Q: The target is RutF, an NADH-FMN oxidoreductase (flavin reductase) from Arthrobacter: MTVQVQAPRLTSDFKAAFGGHPAGVAIIAAESDTGPVGITASSVASVSAEPPLLAFSLAANSGSAAALAAADSVVVHLLTAADRDLARIFADSRSERFTDAMAWSRMETGEPLLVHGGYSLRCTVLSRTPAGGSLLLAAEVIEIISPDAVGAPMVYHSRSFHWLGEHSVLGA

The starting design is a 68-residue minibinder: MSDDSDSSYGYGQLEYESPEEVMLSARAQRMVEAEVRAAGGRMSLVEQLRLFARILLRLRREYRERNR

Predicted structure:
Amino acid sequence: MTVQVQAPRLTSDFKAAFGGHPAGVAIIAAESDTGPVGITASSVASVSAEPPLLAFSLAANSGSAAALAAADSVVVHLLTAADRDLARIFADSRSERFTDAMAWSRMETGEPLLVHGGYSLRCTVLSRTPAGGSLLLAAEVIEIISPDAVGAPMVYHSRSFHWLGEHSVLGA
Amino acid sequence: MSDDSDSSYGYGQLEYESPEEVMLSARAQRMVEAEVRAAGGRMSLVEQLRLFARILLRLRREYRERNR
């Protein structure tokens, strides 16, 4: 339980600050006792290369996020610009996910794996730390599935998805 | 598509949650808290997360049936 000592202005300033900060986009997925679950996240960060560690946060007060936070292993899908529609599906709690019409499969180890344009990272969860109304998870990457070809990166900014390419290179 | 809710915006996950979902989540959380008390506080974090997910799934189903 977190004691909130907050002014309404600080919370709104925080939201404004991070609303303007661009982020990469991932889908984090896992098997659970309620079936496969997944959610679109903008908090995935690399932590260490050796050992290979990453971290992310979940607001564990939604059913998908709670089930995901409880999983011992997850797959982190690092999305590309081609994956915008997939990102939208996993960002709306009303959307059906993991349907027969979607391109996905189960790994031999049980985790759901989405077909997408980027890297897929199979991870074991190392820790779950309460942080305000969220959980901060640290995980070790134990398998990487590489794409055949590198796609254009996708960026989330100002409530919209963007892509990086020649048009956005700085230094002309 | 974007929407006016900022409940998940910029906080590490991107998820729209309707007012109905927020209400159901709050109910599920209270039910989990009651179960923790009944268990004398001996329910692990992972057990609580799993219970929350199951309760919320049930509450969603019941809500849809009542509001058809």

Where do they meet?

A: A binder loop runs along the target's Thr40 to Ser43 and Ala91 to Ser93, while the binder's second helix lies against the target's Gly63 to Ala70. Every structure and binding outcome here is computed, not measured.

Q: Could the first step, Q13N+E17I, cost the binder some grip?

A: No, the predicted grip tightens, and this becomes the reference. The shorter Asn13 gives up the target's Ile39 but keeps Leu58 and a hydrogen bond to Ala59's backbone. Ile17, like the glutamate before it, only grazes the target. Binder Ser18 gains contacts with target Ser93 and Arg94. Neither edit can be credited alone.

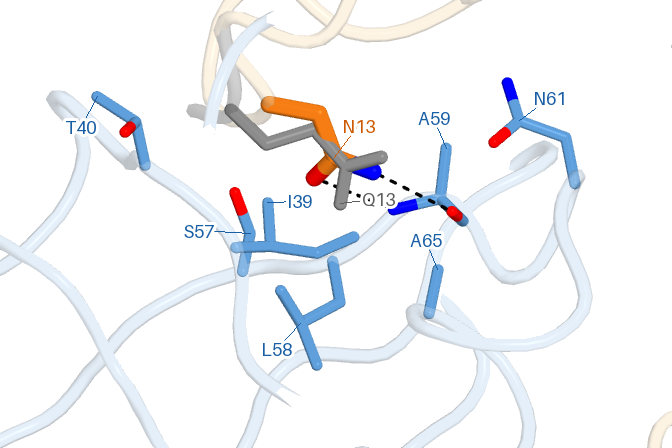
Q13N near target Ile39, Leu58 and Ala59, with the old side chain gray, the new one orange and target residues blue. Throughout, dashed lines are the polar contacts of just the one model drawn; a bond that most other predictions lack is treated as absent in the text.

Q: After F52S, does the binder bind more or less avidly?

A: Less avidly, the prediction suggests. Phe52, on the second helix, rests against the target's Ser62 and Ala66. Serine only brushes Ala66, probably being too small and polar to cover that surface.

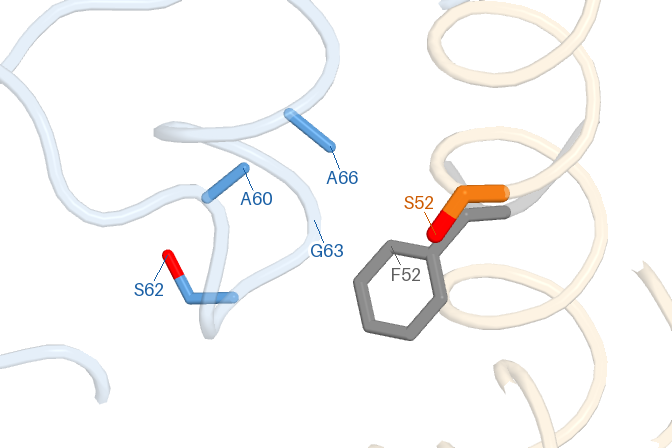
F52S near target Ser62 and Ala66.

Q: How does L14Q compare with the reference?

A: Its predicted affinity falls short. In the loop, Leu14 nestles against the target's Thr40, Ala41, Ser42 and Tyr156, pairing backbones with Thr40. Gln14 trades all that for Ala59, and neighboring backbone bonds break. A nonpolar side chain seems to hold the loop in place.

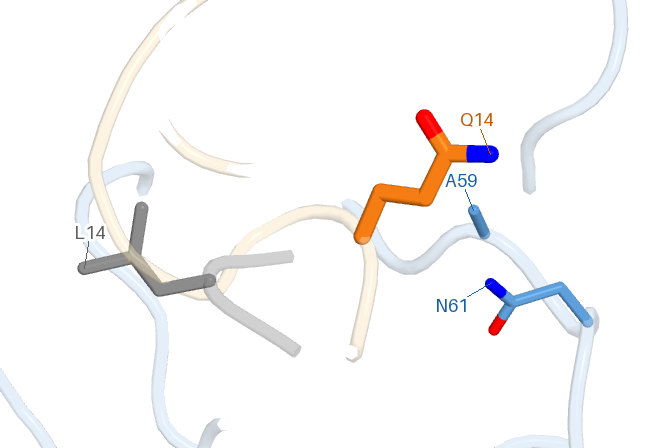
L14Q near target Ala59 and Asn61, with the old binder laid onto the new pose.

Q: D6Y+L49A: good idea or bad idea for binding?

A: Bad idea; predicted binding drops sharply, and the binder can no longer be placed reliably. Asp6 has no lasting contact in the reference, whereas Leu49 fills a nonpolar patch formed by the target's Ala66, Ala69, Ala70 and Leu135. Shrinking it is the likelier cause.

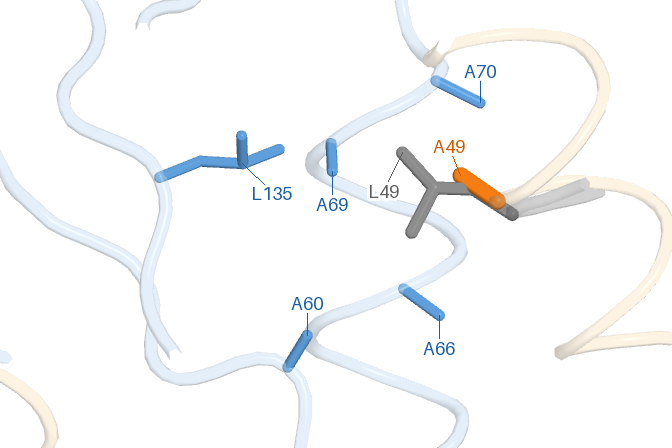
L49A near target Ala66, Ala69, Ala70 and Leu135.

Q: Tell me what E15A+L49K does to affinity.

A: It lowers predicted affinity greatly, leaving no dependable binding position. Alanine cannot make Glu15's hydrogen bond to target Ser62 or its salt bridge with Arg97, and lysine brings a charge to Leu49's nonpolar patch. Either could be responsible.

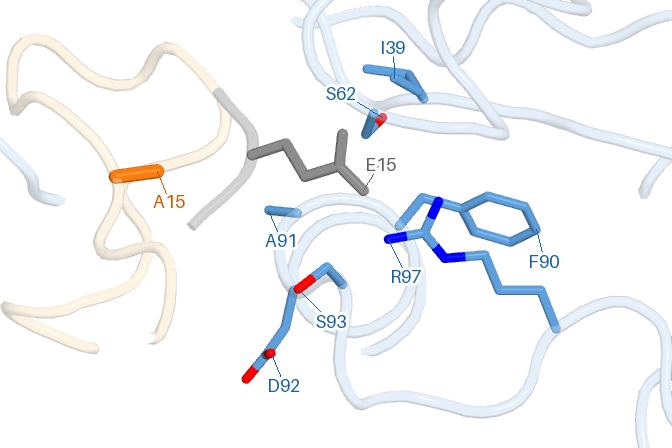
E15A near target Ser62 and Arg97, with the variant laid onto the earlier design's pose.

Q: With M1W+A53L, should we expect improvement?

A: No, expect a decline. Neither residue at position 1 settles on the target. Ala53 touches the target's Ala67; leucine also reaches Gly63, but binder Ser18 loses Ser93 and Arg94, and Phe52 loses Ser62. Extra bulk between the helices may shift the binder.

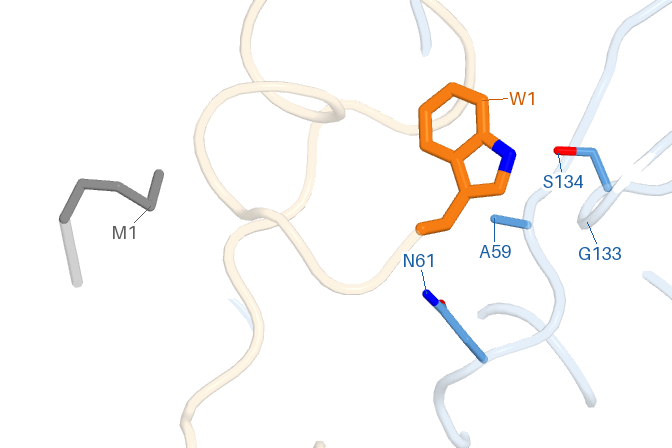
M1W near target Ala59, Asn61, Gly133 and Ser134, with the old binder laid onto the new pose.

Q: Could S18P+L57F loosen the grip?

A: No, it is predicted to tighten, giving a new reference. Pro18 keeps the target's Arg94 but loses a backbone bond to Ser93. Phe57 extends leucine's contact with target Thr34 to Gly63. Proline may stiffen the loop and the ring may cover more surface, but their shares are unknown.

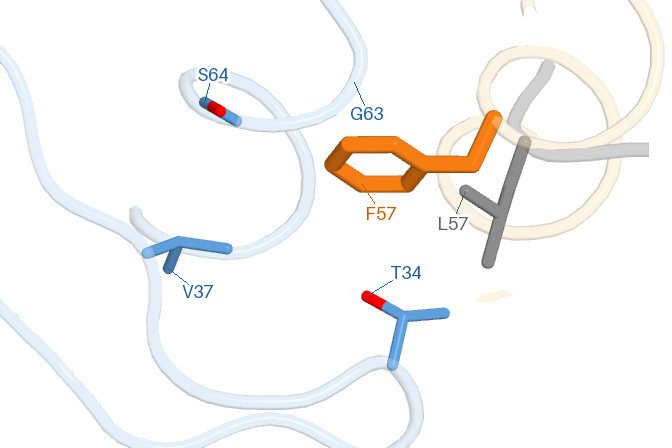
L57F near target Thr34, Val37, Gly63 and Ser64.

Q: Is binding more or less avid after L56A?

A: More avid, by prediction, so this edit is carried forward. Leu56 leans on the target's Ser62 and Gly63, whereas alanine just skims Gly63. Binder Phe52 now reaches Asn61 and Ser62, suggesting that the smaller neighbor lets it seat better.

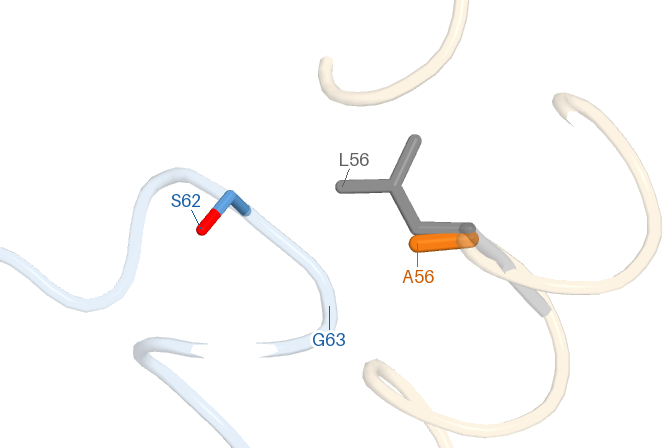
L56A near target Ser62 and Gly63.

Q: How does M1L+V22E compare in affinity?

A: It closely matches the reference in the prediction, and is not kept. Neither the binder's tip nor position 22, on its first helix, engages the target before or after.

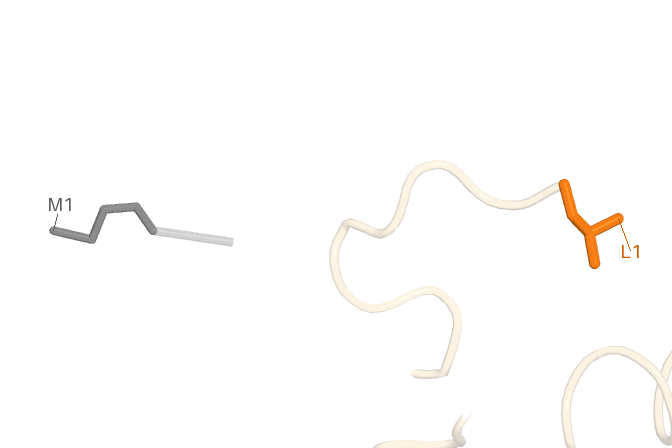
M1L, with the old binder laid onto the new pose and no target residue close enough to draw.

Q: Is D6Q+L49V a good idea or a bad one?

A: A bad one; predicted affinity plunges. Asp6 now forms a salt bridge with target Arg159, which glutamine loses. Val49 retains the target's Ala66 and Ala70 but misses Ala69 and Leu135. Every Leu49 replacement accompanies a large drop, pointing to its reach and nonpolar character, though none comes alone.

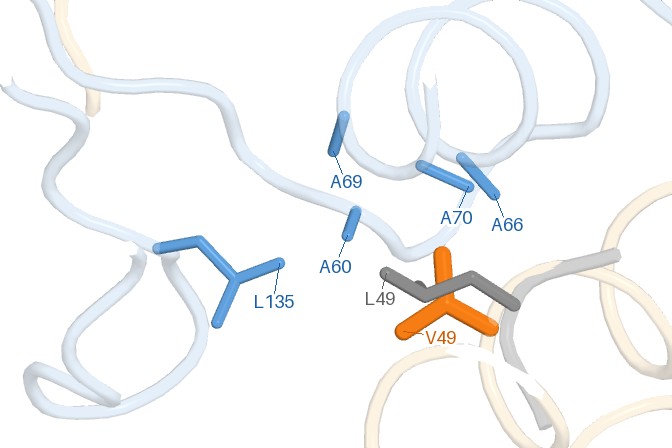
L49V near target Ala66, Ala69, Ala70 and Leu135.

Q: What does Y9L do to affinity?

A: It leaves predicted affinity about unchanged. Tyr9, in the loop, only skirts the target's Tyr156 and Arg159. Leucine meets Gly19 instead, with no evident benefit.

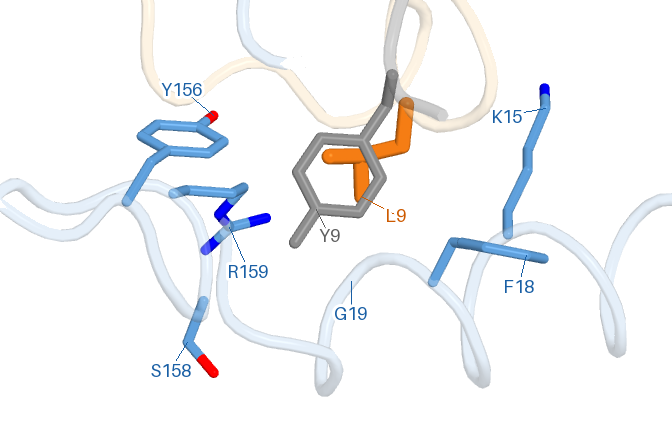
Y9L near target Gly19, Tyr156 and Arg159.

Q: Should we expect G12N+R64E to improve the binder?

A: No, expect no meaningful change. Asn12 preserves glycine's backbone pairing with target Ser42 and adds hydrogen bonds to Ser57 and Ser134. Glu64 loses arginine's faint contact with target Ser93 and Arg94. The effects may cancel, or the new bonds may merely replace bonds to water.

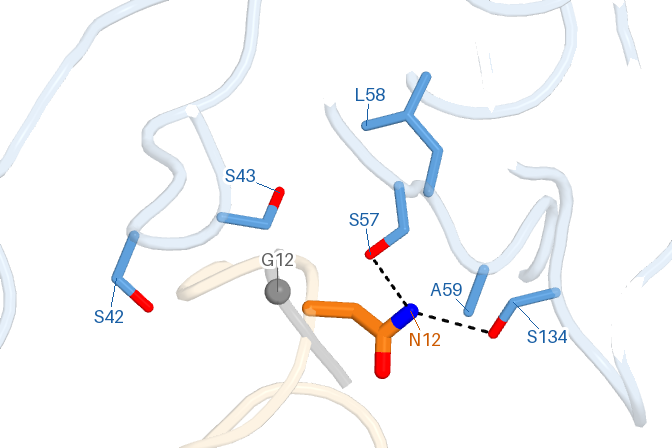
G12N near target Ser42, Ser57 and Ser134.

Q: Could Y9W cost some grip?

A: No, the modelled grip stays as before. The larger ring still only grazes the target's Tyr156 and Arg159, plus Ala91, apparently finding no pocket to fill.

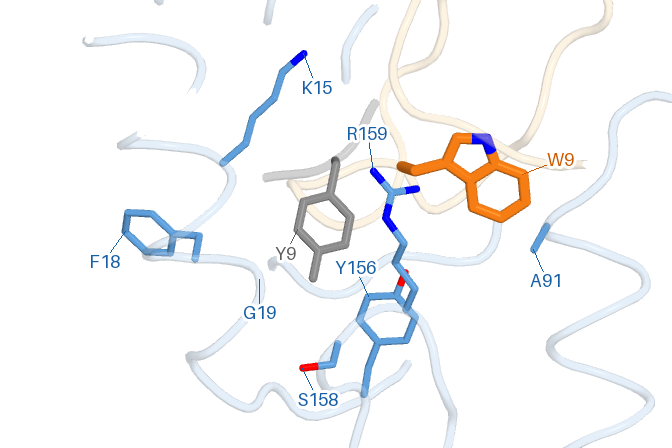
Y9W near target Ala91, Tyr156 and Arg159.

Q: After Y11D, is binding more or less avid?

A: Apparently neither, as modelled. Position 11 bonds to the target's Ser57 through its own backbone, which aspartate does too. Binder Asn13 loses Leu58 and Ala59 without a clear penalty.

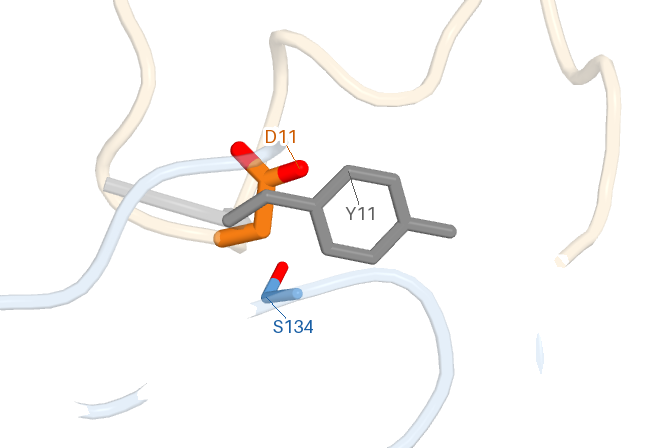
Y11D near target Ser134.

Q: How does S25M+R27E measure up to the reference?

A: It falls short in predicted affinity. Ser25, on the first helix, hydrogen-bonds to the backbone of target Asn61. Methionine loses that bond and rests on Ser62, while binder Phe52 loses Asn61 and Phe57 loses Ser64. Position 27 stays clear of the target, so S25M is the likelier cause.

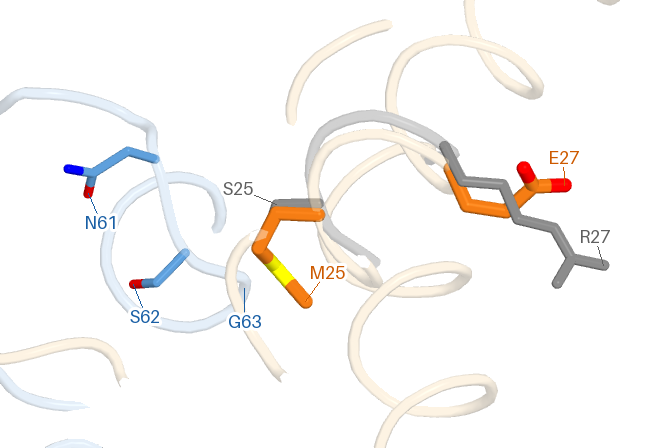
S25M+R27E near target Asn61, Ser62 and Gly63.

Q: Y9D+Y11P: good or bad for binding?

A: Neither, really; predicted binding holds steady. Asp9 finds a hydrogen bond to target Asn61, and Pro11's backbone bonds to Ser42 instead of Ser57. This stretch of loop seems able to swap partners at little cost.

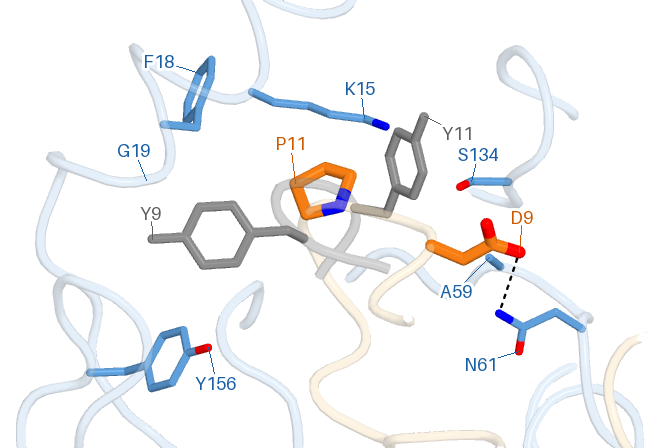
Y9D+Y11P near target Asn61 and Tyr156.

Q: Which design is best overall?

A: The one from step eight, carrying Q13N+E17I+S18P+L56A+L57F, is predicted to bind far better than the start: MSDDSDSSYGYGNLEYIPPEEVMLSARAQRMVEAEVRAAGGRMSLVEQLRLFARIAFRLRREYRERNR

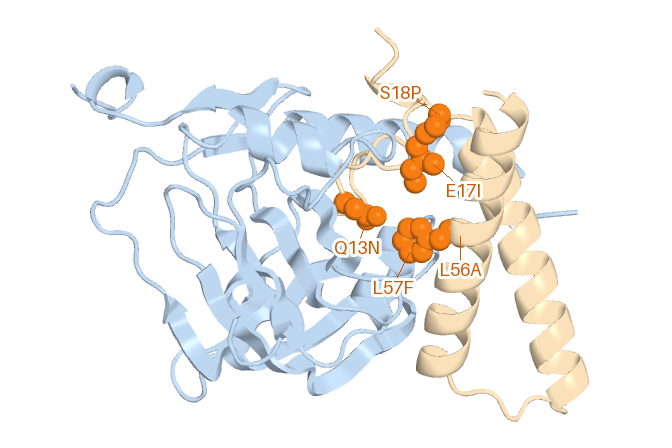
The final complex, target pale blue and binder pale orange, with side chains that differ from the start as orange spheres.

Q: What does this target want from a binder?

A: The predictions favor a loop that pairs backbones with the target's Thr40, Ser42, Ala91 and Ser93, anchored by nonpolar Leu14. On the second helix, they favor a large nonpolar side chain at 52 and a small one at 56.

Evidence from paired edits is less certain. It supports Leu49 reaching target Leu135, a small residue at 53, Glu15 facing target Arg97 and Ser25 bonding to target Asn61, along with Asn13 plus Ile17 and Pro18 plus Phe57. Binder positions 9 and 11 tolerate varied side chains, with no gain.

The predictions argue against polar replacements at 14 or 52, shortening or charging 49, and adding bulk at 25, 53 or 56. Extra contacts alone do not ensure better predicted binding.